The target is a pectinesterase inhibitor-like protein from the gourd family, Cucurbitaceae. Its site is a largely hydrophobic surface of helices and adjoining loops, edged with acidic residues.

Target sequence: MANSNLAAFLLFLIFFTSIPFPHTSASPNDVVASYICPNTRNPPFCSKIVHSAATADLKILAGYTLNLARATAGDGLRLARSLAATAADRRLKQRYSSCAANYDGAFAHIGQARKYLADGAYDYVADLTSGVAAAVEKCLGKLKLPPRGPSAVTKKGNTVEDLCSIVLVLAELLPGTEIEIDGIGN

The starting design, a 70-residue helical minibinder: SEKDMVNVMKLIIVAFKKAFEKGEITPETGRSAALDVLDYLKEQNSPDFLKIYYSFKEWLVKNGFVSEND

In silico complex, binder last:
């Protein structure tokens, strides 16, 4: 389904925009969001991120998205530690402590992913980002069990996973956006 | 801006190549769209667009979408 949507979107863009881009009123960020976001975990959220980044450069967009993911994972870590410190139920205390470890690992791996993105090592970005999403999902899985309550830790986790899905789509596209310099056209 | 449009065209070309890799288009079904993209890139009269033009045309010729004379 995602592959069919990609092909249809590409042909639609070429057919309807190849003659005049200015006439459609679509901004470059509208085009980027329309192509990227349907393949993400949360398309409306993805659209907000793409427009907030204010760039059509996919590498800059990926960096912006990773910065948000790192900040959010740091917030999740801080909240999980606070909840672990104040929980009266021993099992709930252990779950929040375990979630804090998951966020700590996620925070570190997002930091590593940012460095690999800067180096153009997009396969490592994808591998690390998948691991971040998996670590956060372990935390969220633990927090589904009773006793339950409103949890800001869960909200932070969902946001990290949504951001990770954006980075994964970008990491797949980035190698193809880099043009070899062959000495022609200068 | 021209820089934003350059980045958009890079994305469109990546999407075209990925559709071909997935078997969603063929040289026969994609030739007209490929020529439209090449025409747009050339019509901009810009060094940045011309770099993309030559890079994409080389790939298109290699994969049978267009000829060197297109």
């Amino acid at each position: 389904m995602a592959n069919s949507n990609l092909a249809a979107f590409l042909l639609f863009l070429i057919f309807f925009t190849s003659i005049p881009f200015p006439h459609t009123s679509a901004s470059p960020n509208d085009v980027v969001a329309s192509y990227i976001c349907p393949n993400t975990r949360n398309p409306p959220f993805c659209s907000k991120i793409v427009h907030s980044a204010a760039t059509a450069d996919l590498k800059i967009l990926a960096g912006y998205t990773l910065n948000l993911a790192r900040a959010t994972a740091g917030d999740g870590l801080r909240l999980a530690r606070s909840l672990a410190a104040t929980a009266a139920d021993r099992r709930l205390k252990q779950r929040y402590s375990s979630c804090a470890a998951n966020y700590d690992g996620a925070f570190a791996h997002i930091g590593q992913a940012r460095k690999y993105l800067a180096d153009g090592a997009y396969d490592y970005v994808a591998d690390l980002t998948s691991g971040v999403a998996a670590a956060v999902e372990k935390c969220l899985g633990k927090l589904k069990l009773p006793p339950r309550g409103p949890s800001a830790v869960t909200k932070k986790g969902n946001t990290v996973e949504d951001l990770c899905s954006i980075v994964l789509v970008l990491a797949e596209l980035l190698p193809g956006t880099e043009i070899e310099i062959d000495g022609i056209g200068n | 801006s021209e820089k934003d449009m350059v980045n958009v065209m890079k994305l469109i070309i990546v999407a075209f190549k990925k559709a071909f890799e997935k078997g969603e288009i063929t040289p026969e079904t994609g030739r007209s769209a490929a020529l439209d993209v090449l025409d747009y890139l050339k019509e901009q009269n810009s060094p940045d667009f011309l770099k993309i033009y030559y890079s994409f045309k080389e790939w298109l010729v290699k994969n049978g979408f267009v000829s060197e004379n297109d």

The binder's first helix makes most of the initial contacts, running from target Pro28 and Ala56 past Tyr35 to Leu173. Every structure and outcome here is a computer prediction, and none is measured. Each mutant is made from, and compared with, the incumbent, meaning the best design so far.

## Mutant 1: position 11

The substitution is leucine 11 to histidine, where the leucine rests against target Val32 and Tyr35. The mutant is predicted to be a far worse binder than the incumbent. No reliable binding orientation emerges, probably because a polar ring suits this greasy patch poorly.

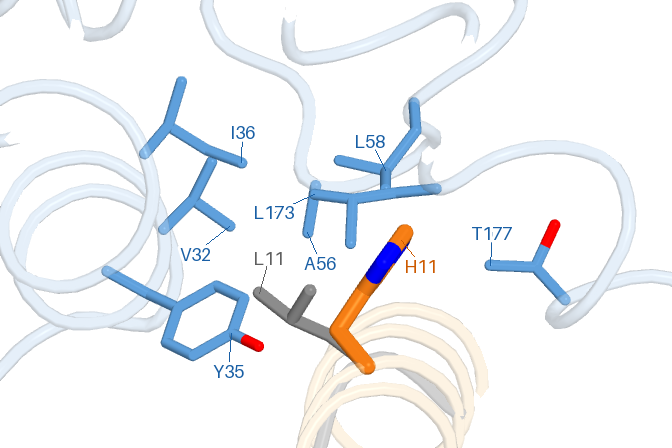
Leucine 11 (gray) to histidine (orange), overlaid on the earlier pose, with target residues including Val32, Tyr35 and Leu58 in blue. In every panel, a dashed line is a polar contact in that particular model; a bond that most other predictions lack is treated as absent in the text.

## Mutant 2: position 7

Asparagine 7 to methionine replaces a neighbour of target Ala56 and Asp57. The prediction: a much poorer binder. The complex no longer settles convincingly, suggesting that this target loop prefers a compact polar amide to a long hydrophobic chain.

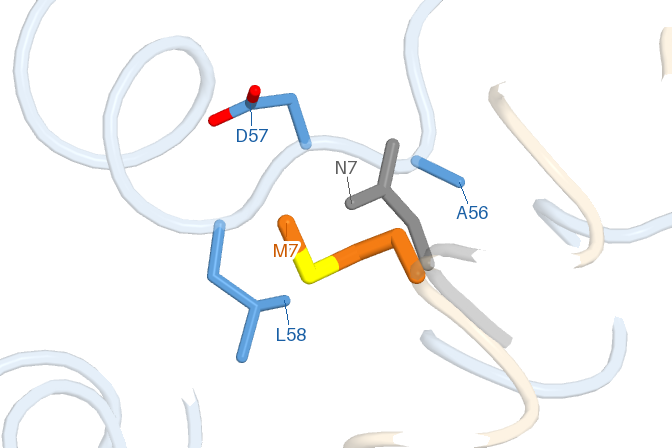
Asparagine 7 to methionine, with target Ala56, Asp57 and Leu58.

## Mutant 3: position 24

Glutamate 24 to arginine reverses the charge of a loop residue with no consistent target partner. This lowers predicted affinity. The arginine finds no partner either, and the binder shifts, parting its Ile52 from target Ile179 and its Glu58 from the like-charged target Asp182. The local contacts do not explain the loss.

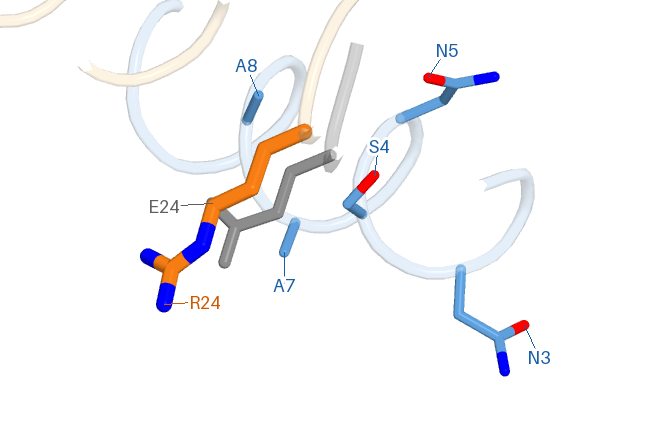
Glutamate 24 to arginine, with target Asn3, Ser4, Asn5, Ala7 and Ala8.

## Mutant 4: position 10

Lysine 10 to glutamate alters a side chain lying along target Thr177 and Ile179. Once it is introduced, the modelled interaction weakens sharply. The binder has no dependable placement, perhaps because a shorter, negative side chain is unwelcome near the target's acidic tail.

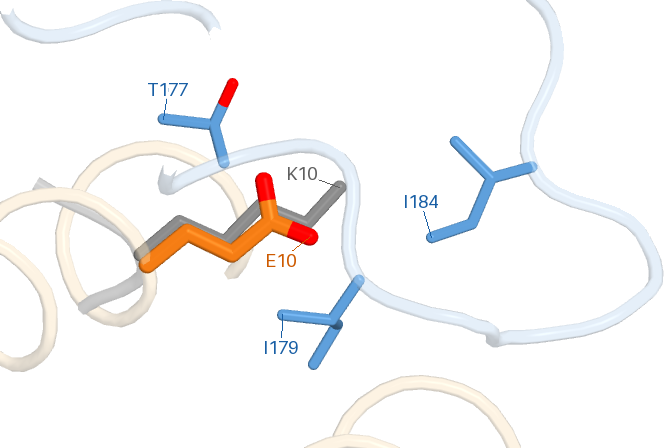
Lysine 10 to glutamate, with target Thr177, Ile179 and Ile184.

## Mutant 5: position 15

Alanine 15 to valine enlarges a residue touching target Tyr35. This mutant is computed to bind better, and becomes the incumbent. Valine keeps the tyrosine contact, and its extra bulk plausibly fills space there. As the binder resettles, its Ile12 reaches Tyr35 too, its Lys17 forms a salt bridge with target Glu180, and its Lys51 meets target Ile184. Binder Ile52 and Glu58 leave the target's tail.

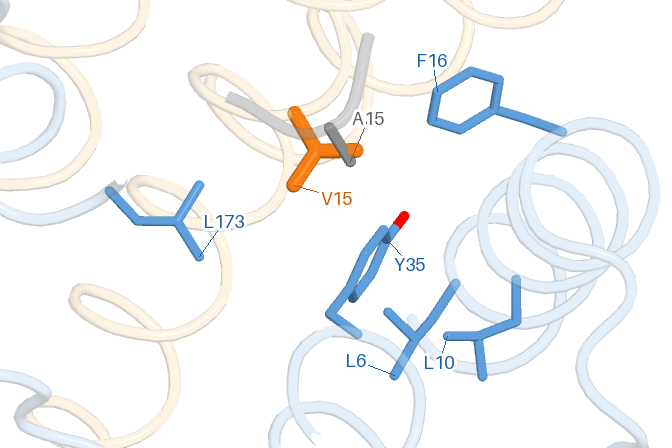
Alanine 15 to valine, with target Leu10, Tyr35 and Leu173.

## Mutant 6: positions 10 and 16

Lysine 10 to glutamate now comes with phenylalanine 16 to histidine. The lysine touches target Thr177 and Ile181, while the phenylalanine has no regular contact. The expected result: a worse binder. Glutamate keeps Thr177 but loses Ile181, and histidine only grazes target Phe15. Losing lysine's reach and charge may again matter, though the two effects cannot be separated.

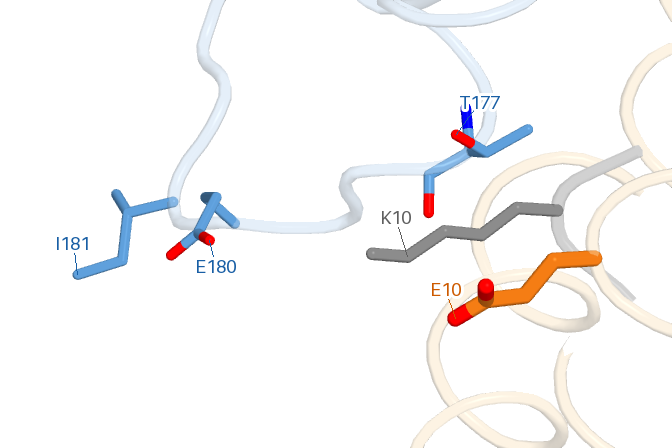
Lysine 10 to glutamate, with target Thr177, Glu180 and Ile181.

## Mutant 7: position 10

Lysine 10 to proline changes the same neighbour of target Thr177 and Ile181. It cuts predicted affinity severely. No well-defined complex forms, likely because proline both removes the long side chain and disturbs the helix here.

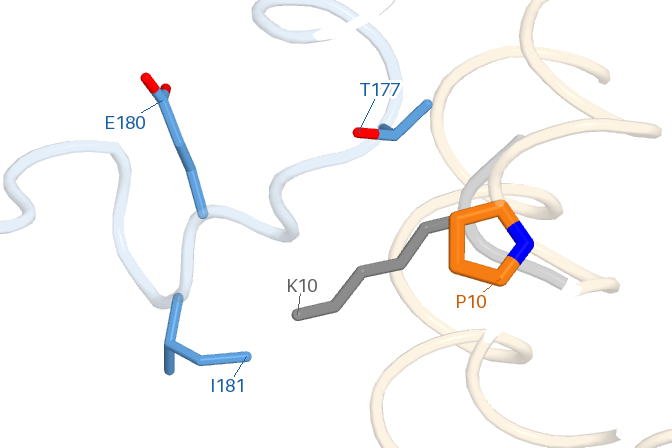
Lysine 10 to proline, with target Thr177, Glu180 and Ile181.

## Mutant 8: position 51

Lysine 51 to methionine lies in the third helix, where the lysine meets target Ile184. With it in place, the modelled interaction is about as strong, and the incumbent stays. Methionine leans on target Ile181 instead, so either long chain seems adequate at this edge.

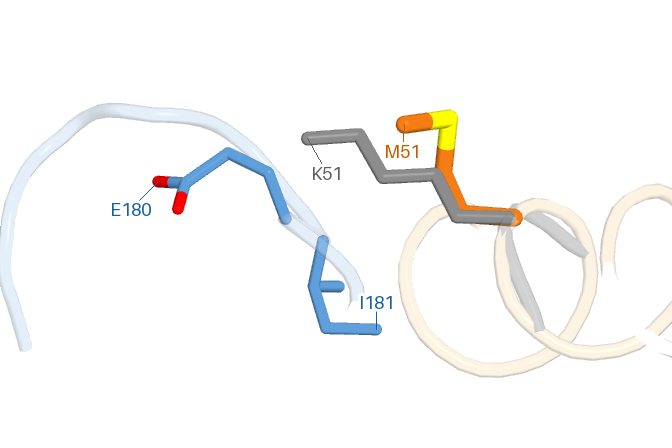
Lysine 51 to methionine, the old binder overlaid on the new pose, with target Glu180 and Ile181.

## Mutant 9: positions 14 and 49

Valine 14 to alanine is paired with phenylalanine 49 to alanine. The valine sits against target Leu173, Gly176 and Thr177; the phenylalanine has no lasting target contact. The mutant is a better predicted binder, and both substitutions are carried forward.

Binder Ala14 retains Leu173 and Gly176, while Ala49 stays off the interface. Binder Val15 gains target Leu173 and binder Tyr40 hydrogen-bonds to the backbone of target Phe21, although binder Asp4 and Val8 release target Ala56 and Val31, respectively. A smaller residue 14 may let the helices nestle closer, but neither substitution is tested alone.

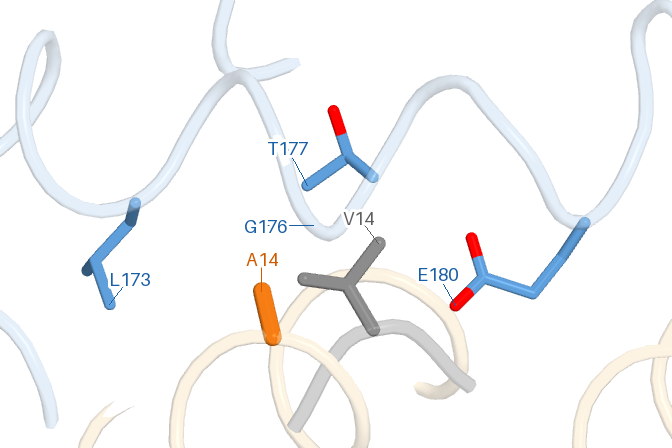
Valine 14 to alanine, with target Leu173, Gly176 and Thr177.

## Mutant 10: position 5

Methionine 5 to glutamine replaces a contact with target Phe21. The computed outcome: essentially no change in binding, so methionine stays. Glutamine merely brushes target Pro28. Gains elsewhere, such as binder Asp4 on target Ala56, may offset losses, such as binder Leu11 leaving target Leu58.

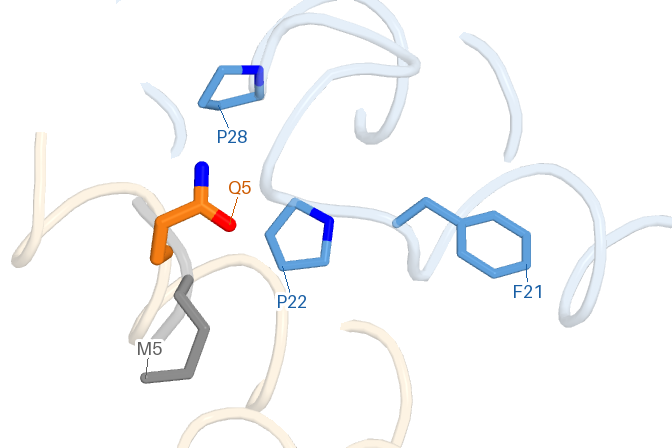
Methionine 5 to glutamine, with target Phe21, Pro22 and Pro28.

## Mutant 11: positions 14 and 25

Alanine 14 to serine, facing target Leu173 and Gly176, accompanies isoleucine 25 to phenylalanine, a loop position without a stable target contact. Together they leave predicted affinity about unchanged, and neither is kept. Serine hydrogen-bonds to the Leu173 backbone and adds target Thr177, the phenylalanine remains unengaged, and binder Tyr40 loses its hydrogen bond. Serine is presumably small enough to fit.

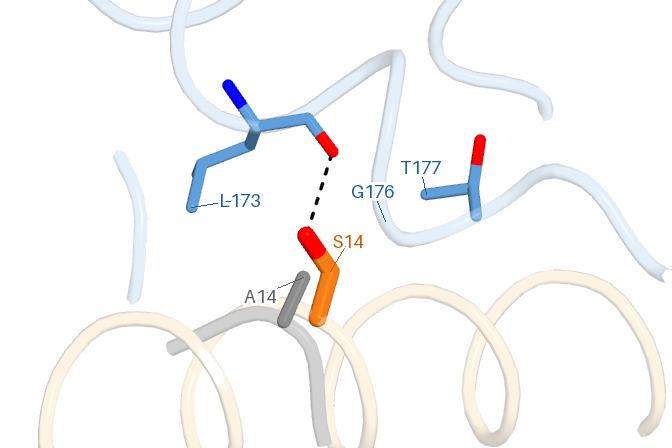
Alanine 14 to serine, with target Leu173, Gly176 and Thr177.

## Mutant 12: positions 7 and 17

Asparagine 7 to alanine comes with lysine 17 to asparagine. The original asparagine contacts target Ala56 and Asp57, and the lysine skims target Gly176. Once both are introduced, the modelled interaction weakens greatly. Alanine holds Ala56 but loses Asp57, while position 17 still only skims Gly176. Given the methionine result, I suspect the missing amide at position 7, though this pair cannot prove it.

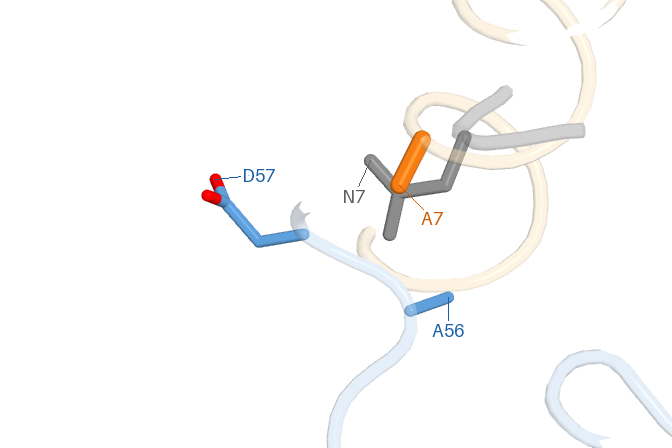
Asparagine 7 to alanine, with target Ala56 and Asp57.

## Mutant 13: position 8

Valine 8 to phenylalanine enlarges the residue over target Pro28. The mutant is expected to bind far worse than the incumbent. The ring reaches target Phe21 and Val31 instead, while binder Leu11 loses target Leu58 and binder Val15 loses target Leu173. The added bulk probably levers the helix out of its seat.

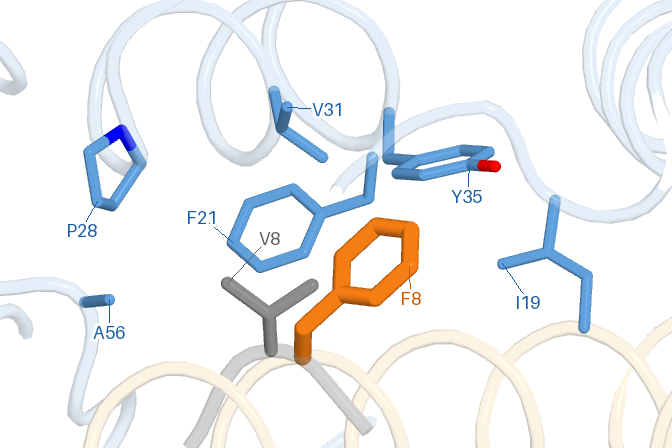
Valine 8 to phenylalanine, with target Phe21, Pro28, Val31 and Tyr35.

## Mutant 14: positions 14 and 52

Alanine 14 to proline is combined with isoleucine 52 to methionine. The alanine touches target Leu173 and Gly176; the isoleucine now has no steady partner. The prediction: a much worse binder. Its placement becomes uncertain. Proline may distort the helix at a close approach to the target, but methionine could contribute.

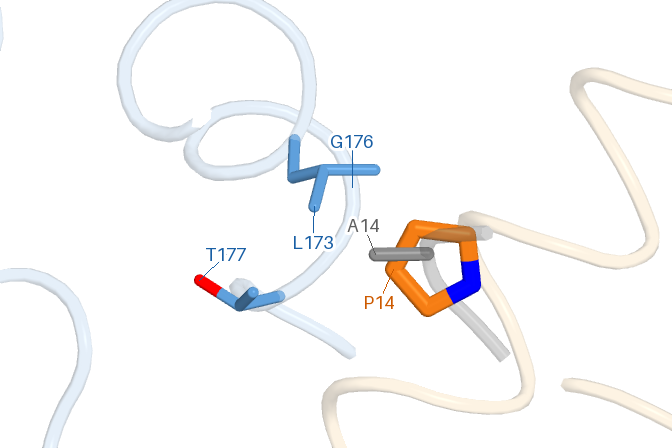
Alanine 14 to proline, with target Leu173, Gly176 and Thr177.

## Mutant 15: position 12

Isoleucine 12 to proline changes a first-helix residue resting on target Tyr35. It raises predicted affinity, giving a new incumbent. Proline nestles among target Phe15, Phe21 and Tyr35. Binder Asp4 hydrogen-bonds to the backbone of target Ala56 and binder Val8 regains target Val31, while binder Tyr40 loses its bond to Phe21. Proline rings often stack well on aromatics, which here may outweigh their usual cost in a helix.

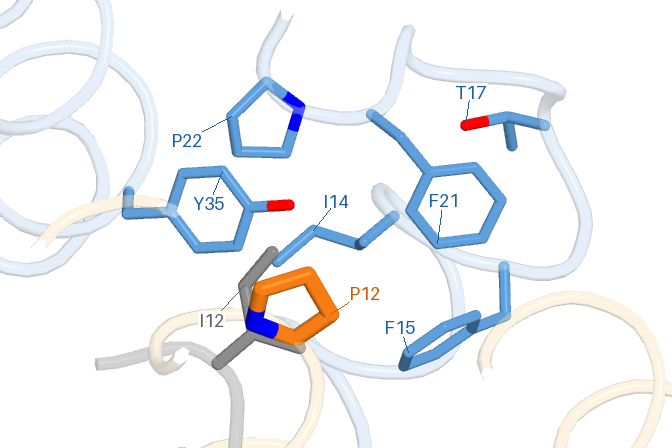
Isoleucine 12 to proline, with target Phe15, Phe21 and Tyr35.

## Mutant 16: position 24

Glutamate 24 to methionine alters a loop residue that now touches target Ala7 and hydrogen-bonds to the backbone of target Ala8. With this substitution, the computed interaction weakens drastically. No trustworthy arrangement remains. Methionine cannot replace a carboxylate's hydrogen bonding, a plausible but partial explanation, since arginine hurt before that bond appeared.

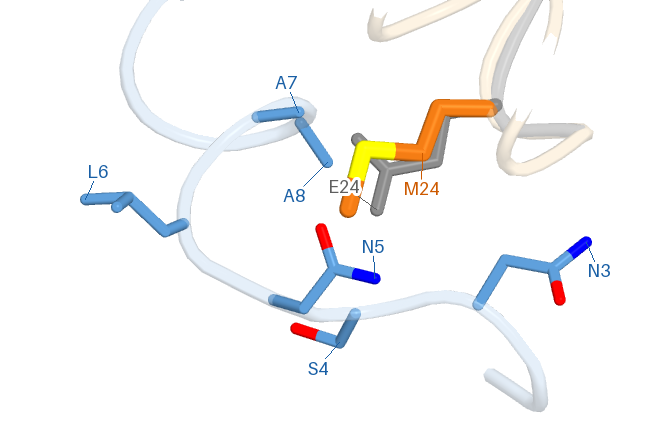
Glutamate 24 to methionine, overlaid on the earlier pose, with target Asn3 through Ala8.

## What the target wants

The best design is mutant 15, predicted to bind far better than the start. It carries isoleucine 12 to proline, valine 14 to alanine, alanine 15 to valine and phenylalanine 49 to alanine.

Its sequence: SEKDMVNVMKLPIAVFKKAFEKGEITPETGRSAALDVLDYLKEQNSPDALKIYYSFKEWLVKNGFVSEND

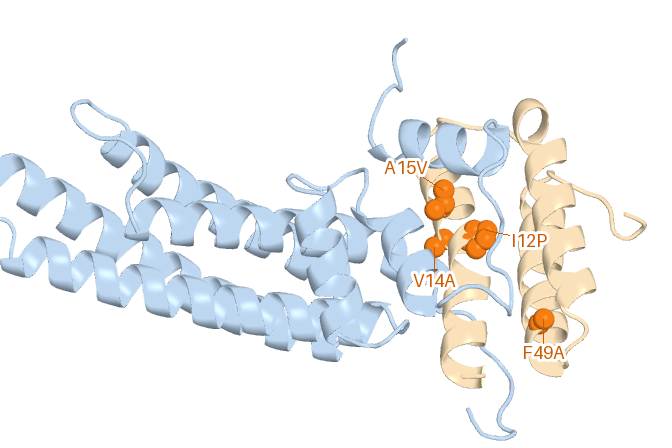
The final complex, target pale blue and binder pale orange, with substituted side chains as orange spheres.

The predictions favor a first helix with a compact hydrophobic face. Binder Leu11 covers target Val32, Tyr35 and Leu58; binder Pro12 meets the aromatic cluster; and binder Val15 lies against target Leu10, Leu11, Ile14 and Tyr35. Valine suits position 8, and a small residue appears to suit position 14, opposite target Gly176. From the second helix, Val37 and Tyr40 help cover target Phe21.

Around this core, they favor keeping polar binder residues: Asn7 beside target Asp57, Lys10 bonded to the backbone of target Thr177, and Glu24 to that of target Ala8. Positions 5 and 51 look more tolerant. They disfavor histidine at 11, aromatic bulk at 8, nonpolar replacements at 7, and loss of the original charge at 10 or 24. Proline depends on its setting: it helps at 12, among aromatic rings, but fares badly at 10 and, in a paired substitution, at 14.